Engineer: Which surface of the target does the binder cover?

Analyst: It covers a mostly helical patch and an adjoining loop on a DUF6214 family protein from an unclassified Streptomyces. The patch is rich in arginine, with some hydrophobic side chains in between. Every structure and outcome here is computed, and none comes from a binding measurement.

Engineer: The target sequence, possibly one domain of the protein, is: PGTGAHRERPDRPRGPQEHGLVAGAYRAAQERGTDPVLAVMDETGYSRRGALRLIGRTRDAGLLPARHVRR

The starting design, an 85-residue minibinder, is: SVLFRRARRALEGGLESFYEFVRREFRLSDRRFRDLEEIVEDFVREPRIYSWLEDFFTYTLKMSEEDAEDTVEALGEWLRRRRAQ

Here is the predicted structure of the unmutated complex.
């Protein structure tokens, strides 16, 4: 029948838990030397523009360091 | 750096001059050029979100971290001067 989607696993986190997921993907890519923006796009399904915005919000939430921390 | 000083000079000629500089310097495809335009327009609309533009310059365009940060700061200063007038 046409019942709604039922996922085998818990849904992706939203809100604050989403920031943790983004921070993890970003940092893992940095450690590997790969493109962290692309990693966040892959993890979240957001466009490049959306991923960039979400990364910025993740920094604002304190889960990624500010780019100007040393300055 | 030389790249930053050239970017800053291009920006004094306005956003179109800046876009053309970046397009030429990094040999942007049409798609990447559209990305640049969209992301800079977002920054102009909400300049408090400077770090996403820095990430775009750093990771998508492969600009050095220092040049990316300096260029976004210059864009912010340029925008503030225009709005102050």
């Amino acid at each position: 029948p046409g019942t709604g989607a039922h996922r085998e696993r818990p849904d992706r986190p939203r809100g604050p838990q989403e920031h943790g997921l983004v921070a993890g993907a970003y940092r893992a890519a940095q450690e590997r030397g790969t493109d962290p923006v692309l990693a966040v796009m892959d993890e979240t399904g957001y466009s490049r523009r959306g991923a960039l915005r979400l990364i910025g919000r993740t920094r604002d939430a304190g889960l990624l360091p500010a780019r100007h921390v040393r300055r | 750096s030389v790249l930053f000083r050239r970017a800053r000079r291009a920006l004094e000629g306005g956003l179109e001059s800046f876009y053309e500089f970046v397009r030429r310097e990094f040999r942007l495809s049409d798609r990447r050029f559209r990305d640049l335009e969209e992301i800079v327009e977002d920054f102009v609309r909400e300049p408090r979100i400077y770090s996403w533009l820095e990430d775009f310059f750093t990771y998508t365009l492969k600009m050095s971290e220092e040049d990316a940060e300096d260029t976004v700061e210059a864009l912010g200063e340029w925008l503030r001067r225009r709005r102050a007038q």

The first mutant is D35E+E38R+D42N+E66Y. Binder Asp42 forms salt bridges with target Arg49 and Arg53, Asp35 and Glu38 graze target Arg48 and Arg49 respectively, and Glu66 has no lasting contact. What happens?

Analyst: Predicted binding is much weaker, and the binder cannot be placed reliably. Removing acids and adding a positive charge beside arginines is a plausible cause, though no single substitution can be blamed.

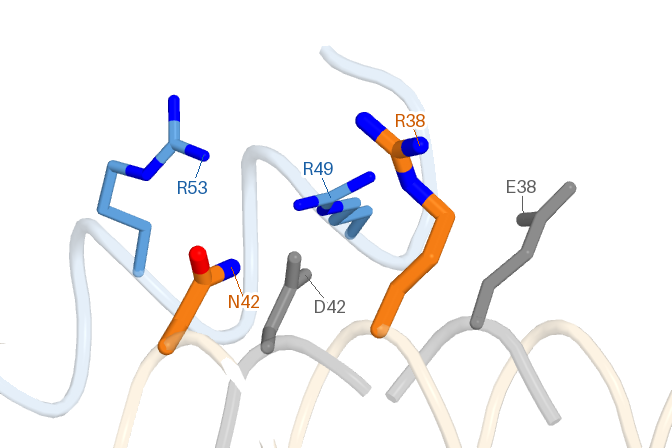
D42N and E38R near target Arg49 and Arg53, with old side chains gray, new ones orange and target residues blue. Here and below, any dashes link polar atoms that lie close in one sampled model; the text follows the consensus of the predictions, so the two can differ.

Engineer: What about D42S alone, replacing that same partner of target Arg49 and Arg53?

Analyst: The modelled interaction gets weaker. Binder Ser42 keeps no stable contact, probably because a short, neutral side chain cannot replace the carboxylate between those arginines. The starting sequence remains the working design.

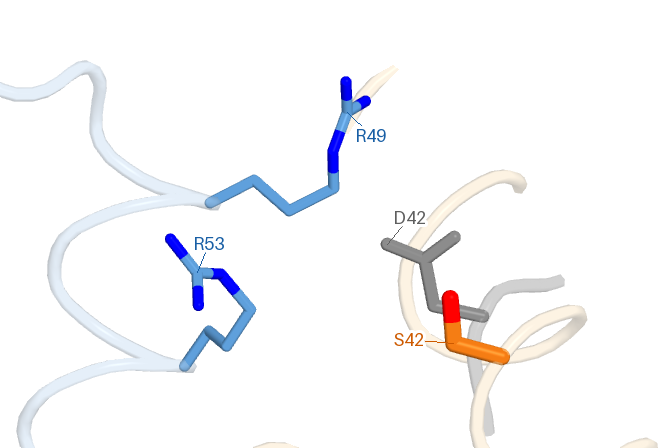
D42S beside target Arg49 and Arg53.

Engineer: Next is D35H+E38H+E54Q+E66D. Besides the two grazing acids and the free Glu66, it changes binder Glu54, which pairs with target Arg67.

Analyst: Predicted binding is far weaker, with no dependable arrangement of the complex. Three acids become largely neutral, which probably reduces attraction to this positive surface.

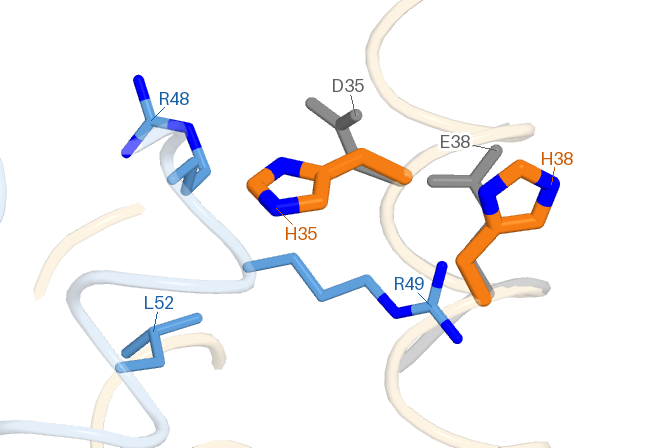
D35H and E38H overlaid on the earlier design's pose, with target Arg48, Arg49 and Leu52.

Engineer: And F56K+Y59W+E65K+E69Q? Binder Phe56 rests against target Arg48 and Leu52, and Tyr59 against target Pro36 and Val37. Binder Glu65 pairs with target Arg70, while Glu69 meets target Arg67 and His68.

Analyst: The modelled interaction gets much weaker, and the new contacts are too uncertain to read. Binder Lys56 would put a positive charge where a ring covers leucine and arginine. That seems costly, as does losing two acids.

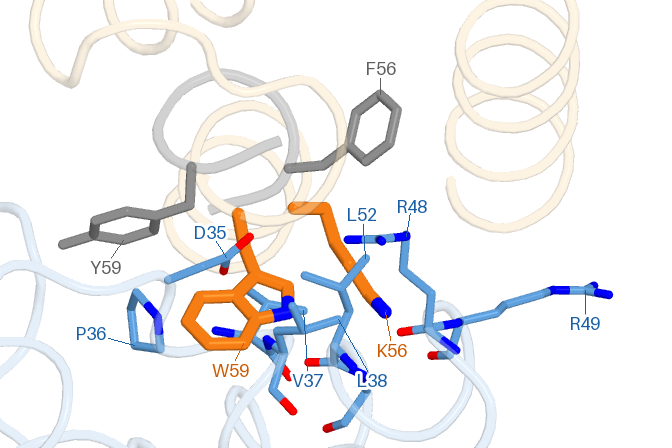
Y59W and F56K overlaid on the earlier design's pose, near target Pro36, Val37, Arg48 and Leu52.

Engineer: How does E69S fare alone? Binder Glu69 has that salt bridge to target Arg67 and leans on His68.

Analyst: Predicted binding is about the same, so the working design stays. Ser69 loses both contacts, which suggests they contribute little, perhaps because binder Glu54 and Asp55 also pair with target Arg67.

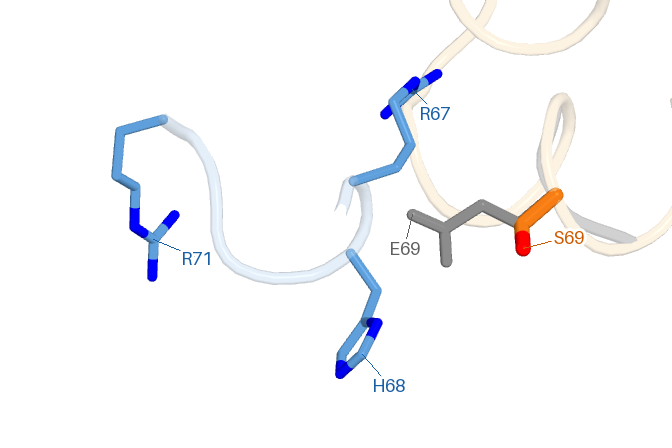
E69S with target Arg67, His68 and Arg71.

Engineer: Consider D55M+F56V+Y59W+E66D. Binder Asp55 hydrogen-bonds to target Tyr26 and bridges Arg59 and Arg67. The two aromatic rings and the free Glu66 change with it.

Analyst: This mutant's predicted binding is far weaker, and no trustworthy placement emerges. Methionine cannot form those salt bridges and valine covers less surface than phenylalanine, so both may contribute.

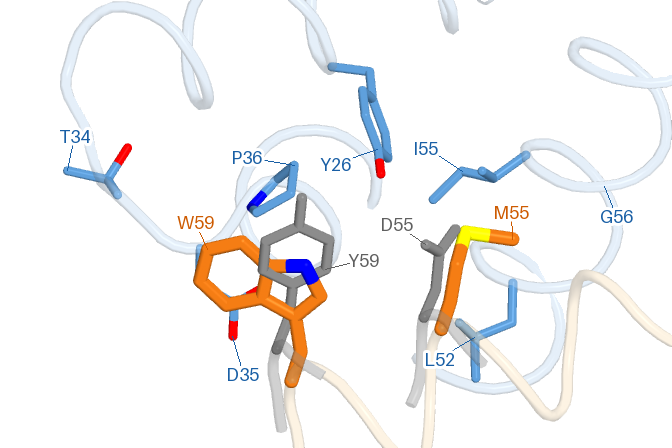
D55M and Y59W near target Tyr26, Pro36, Leu52 and Ile55.

Engineer: What does R48N do? This is the binder's own Arg48, in a loop with no persistent target contact.

Analyst: It leaves the modelled interaction essentially unchanged and is not kept. Asn48 finds no partner either, which probably explains the tolerance.

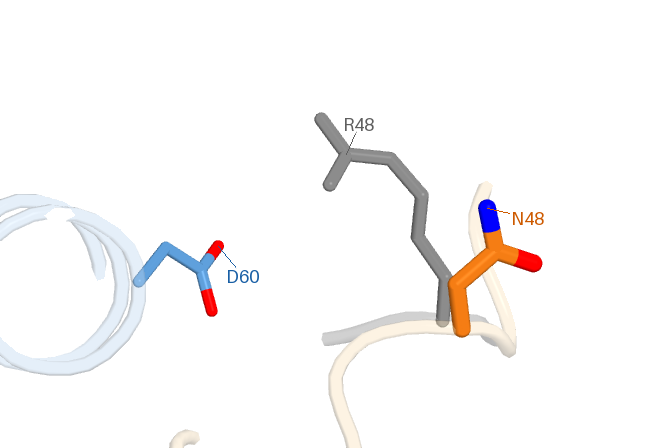
Binder substitution R48N near target Asp60.

Engineer: Then D55E+E66A, changing the acid that meets target Tyr26, Arg59 and Arg67, along with the unengaged binder Glu66?

Analyst: Predicted binding holds about level. Glu55 keeps the hydrogen bond and salt bridges and adds packing against target Tyr26, Leu52 and Ile55. However, binder Ser51 loses its packing with target Arg59, and binder Glu69 its bridge to Arg67. A longer acid seems acceptable, but the working design stays.

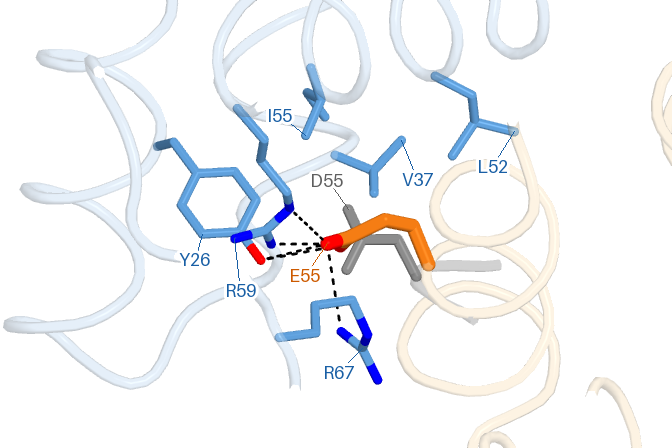
D55E among target Tyr26, Leu52, Ile55, Arg59 and Arg67.

Engineer: How about R48K+Y50N+W52L+D55V? Binder Arg48 and Tyr50 have no regular partners, Trp52 lies against target Leu52 and Arg53, and Asp55 holds its polar network.

Analyst: The modelled interaction becomes much weaker, leaving the binder's position unresolved. Valine at 55 cannot pair with the target's arginines, a likely cost, although the other substitutions are not separated from it.

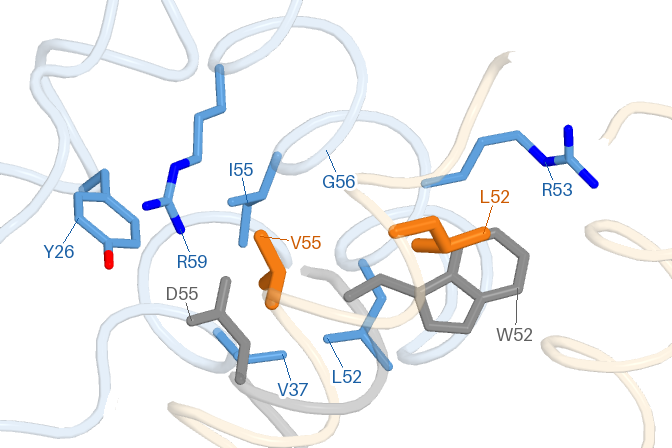
D55V and W52L near target Tyr26, Leu52, Arg53 and Arg59.

Engineer: And D35N+D55G? Binder Asp35 only brushes target Arg48, whereas Asp55 engages target Tyr26, Arg59 and Arg67.

Analyst: Predicted binding is weaker, and the binder sits differently. Asn35 hydrogen-bonds to the backbone of target Glu31 and Arg32, while Gly55 just skims target Gly33, Thr34 and Asp35. Losing the acid at binder position 55 may release the original arrangement.

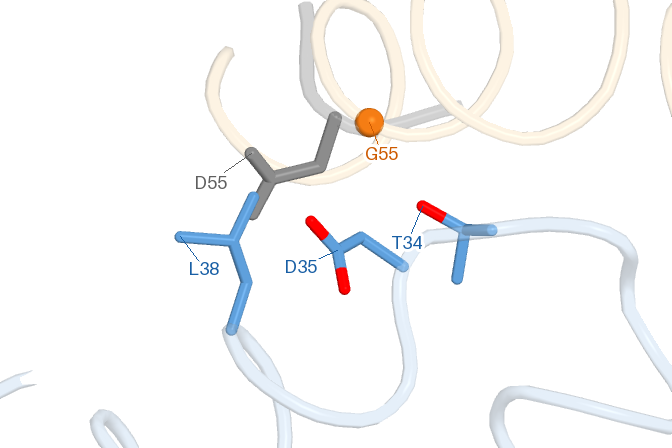
D55G with the old binder laid onto the new pose, near target Thr34, Asp35 and Leu38.

Engineer: Next comes I39L+E54R. Binder Ile39 touches target Leu52, and Glu54 pairs with target Arg67.

Analyst: Predicted binding is far weaker, without a credible docked structure. Reversing the charge beside target Arg67 is the likelier cause, though the change of shape at binder position 39 could matter too.

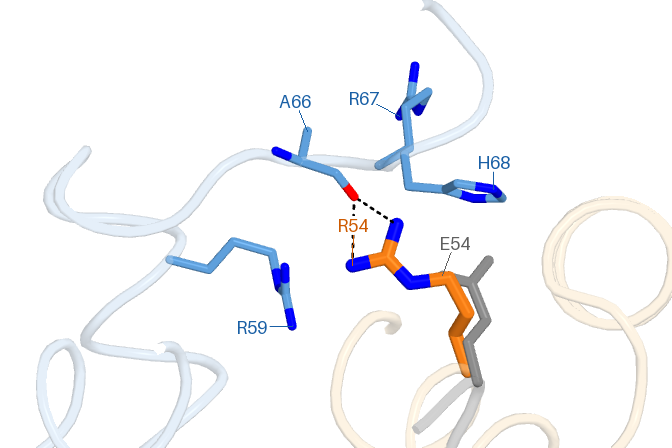
E54R near target Arg59, Ala66, Arg67 and His68.

Engineer: What about W52S, replacing the binder ring that lies against target Leu52 and Arg53?

Analyst: The modelled interaction gets much stronger, and this becomes the working design. Ser52 hydrogen-bonds to the backbone of target Leu52 and Gly56 and still touches Leu52. Binder Glu46 gains a salt bridge to target Arg57, binder Arg48 reaches target Asp60, and binder Ile49 meets target Arg53, although Phe56 loses target Arg48. Glycine leaves the target's backbone accessible, so a small hydroxyl side chain probably fits there and lets the binder's loop approach.

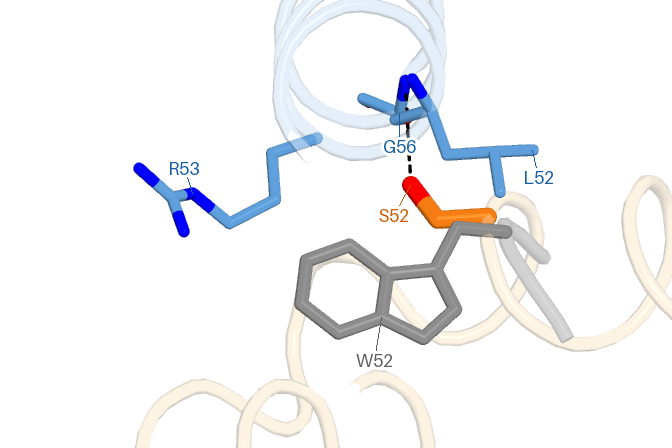
W52S against target Leu52, Arg53 and Gly56.

Engineer: On that background, binder Ser51 touches and hydrogen-bonds to target Arg59. What does S51D do?

Analyst: It makes predicted binding weaker and is dropped. Asp51 still touches target Arg59 but lacks the hydrogen bond, and binder Arg48 loses its packing with target Asp60. Those losses may outweigh new contacts from binder Glu54 to target His68 and from Phe56 to target Arg48. An acid beside an arginine does not guarantee a salt bridge.

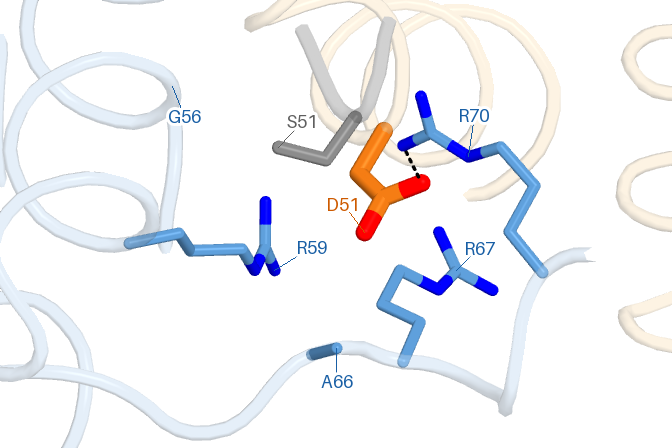
S51D near target Gly56, Arg59 and Arg67.

Engineer: And E38K+E46P+I49L+Y59W? Binder Glu38 now touches target Arg49, and Glu46 pairs with target Arg57. Binder Ile49 lies against target Arg53, Gly56 and Arg57, and Tyr59 against target Pro36 and Val37.

Analyst: The modelled interaction gets weaker. Trp59 keeps its packing and adds a hydrogen bond to target Tyr26, but Pro46 loses the salt bridge, and Lys38 and Leu49 make only glancing contacts. Binder Arg48 lets go of target Asp60, and Ser52 loses its bond to target Gly56. A disturbed loop and fewer acids may be responsible.

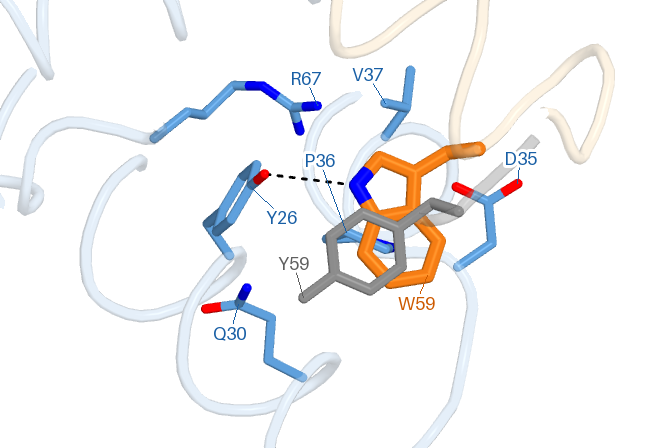
Y59W near target Tyr26, Pro36 and Val37.

Engineer: What of I49L+E69R? Binder Ile49 has those same contacts, and Glu69 bridges to target Arg67.

Analyst: Predicted binding is stronger, and both substitutions join W52S in the working design. Leu49 only brushes target Arg53 and Arg57, while Arg69 rests against target His68. Binder Phe56 regains target Arg48, and binder Arg48 loses its packing with target Asp60. These contacts do not clearly explain the gain, and neither substitution can take sole credit.

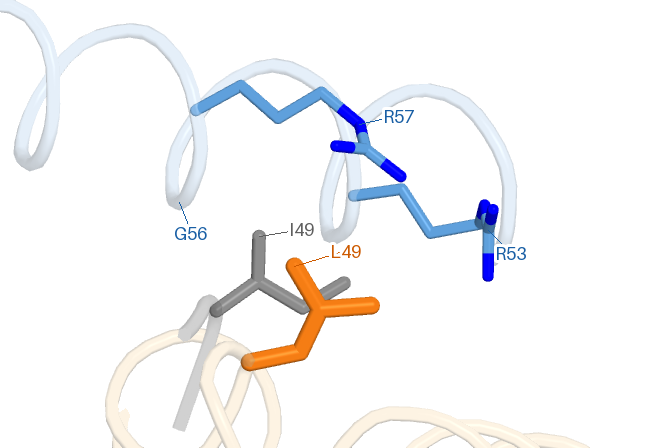
I49L beside target Arg53, Gly56 and Arg57.

Engineer: Then E20R+Y50A+T60S+R69E? Binder Glu20 and Tyr50 have no lasting contacts, Thr60 hydrogen-bonds to target Arg48, and Arg69 touches target His68.

Analyst: The modelled interaction hardly changes, so the working design stands. Ser60 preserves the hydrogen bond and packing, and Glu69 restores the bridge to target Arg67. This suggests that either hydroxyl residue serves at 60 and that 69 tolerates either charge.

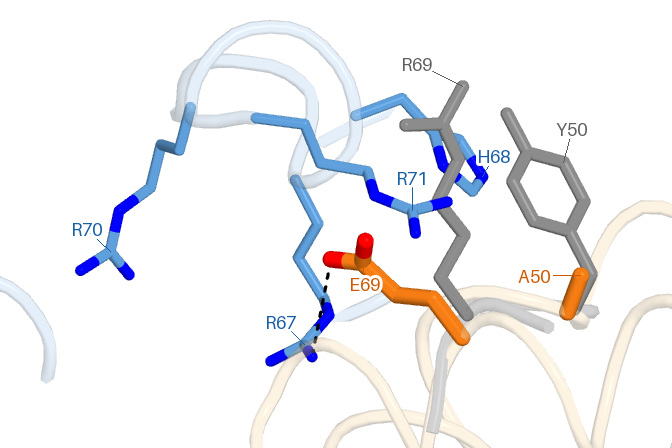
R69E and Y50A with target Arg67, His68, Arg70 and Arg71.

Engineer: How does E37R+S51D+T58V+L79V fare? Binder Ser51 hydrogen-bonds to target Arg59 and Thr58 to target Arg67, while Glu37 and Leu79 have no regular target partners.

Analyst: Predicted binding is stronger, and all four are carried forward. Asp51 lies against target Arg59 and Arg67 and hydrogen-bonds to the latter's backbone, while Val58 only grazes Arg67. Binder Glu54 gains a bond to target His68, and Glu46 loses its bridge to target Arg57. Since S51D alone weakens the earlier design's predicted binding, its effect may depend on neighbours such as Val58, or the other substitutions may supply the gain.

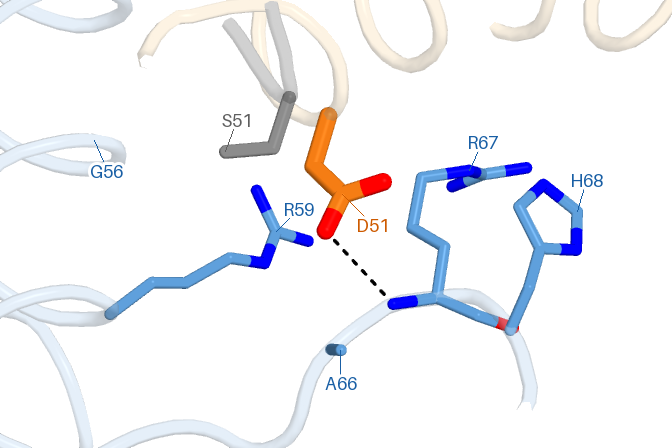
S51D near target Arg59, Ala66, Arg67 and His68.

Engineer: And D35E+D51Q+D55W+T60D? Binder Asp35 now pairs with target Arg48, which Thr60 also bonds to. Binder Asp51 and Asp55 both meet target Arg59 and Arg67, and Asp55 also holds target Tyr26.

Analyst: The modelled interaction gets far weaker, and the binder has no reliable placement. Bulky, uncharged tryptophan probably disrupts the polar network at 55, though the other changes may add to the loss.

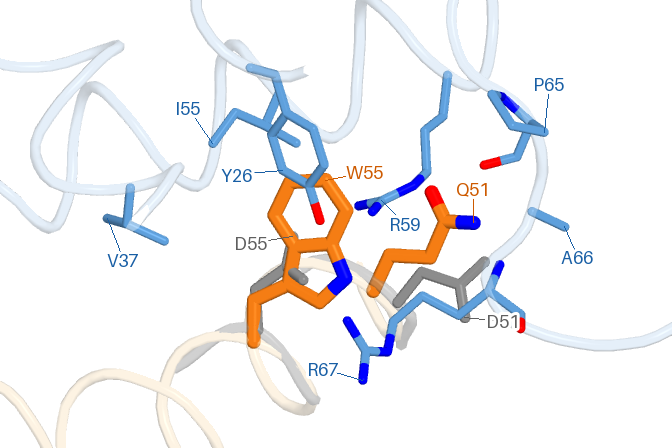
D55W and D51Q overlaid on the earlier design's pose, near target Tyr26, Arg59 and Arg67.

Engineer: Which design comes out best overall?

Analyst: It carries E37R+I49L+S51D+W52S+T58V+E69R+L79V, and its predicted binding is much stronger than the starting design's, with a confidently modelled interface. Its sequence is: SVLFRRARRALEGGLESFYEFVRREFRLSDRRFRDLREIVEDFVREPRLYDSLEDFFVYTLKMSEEDARDTVEALGEWVRRRRAQ

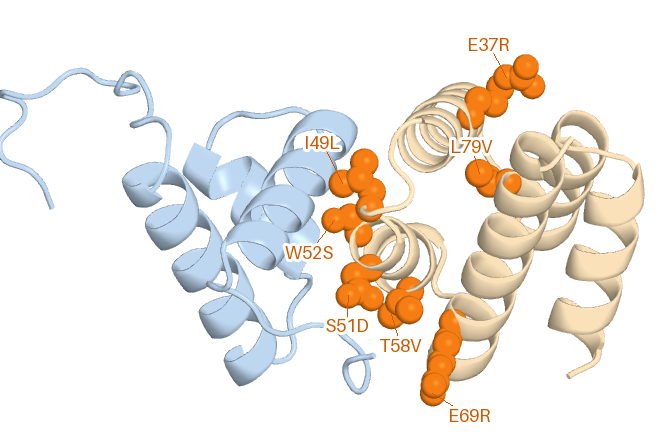
The whole final complex, with the target pale blue, the binder pale orange and side chains that differ from the start as orange spheres.

Engineer: So what does this target want from a binder?

Analyst: The predictions favor acids facing its arginines: binder Asp42 for target Arg49 and Arg53, Glu54 for target Arg67, and aspartate or glutamate at 55 for target Tyr26, Arg59 and Arg67. Of these, only position 42 is tested alone. The clearest single gain comes from a small serine at binder position 52, which reaches the target's backbone.

The favored designs also keep binder Phe56 against target Leu52, Tyr59 against target Pro36 and Val37, and a hydroxyl at 60 for target Arg48, although the evidence there comes from combined substitutions. Binder position 69 is permissive, and aspartate at 51 appears to depend on its surroundings. The predictions argue against tryptophan at 52, against removing the acids at 42, 54 or 55, and against positive charge at 54 or 56.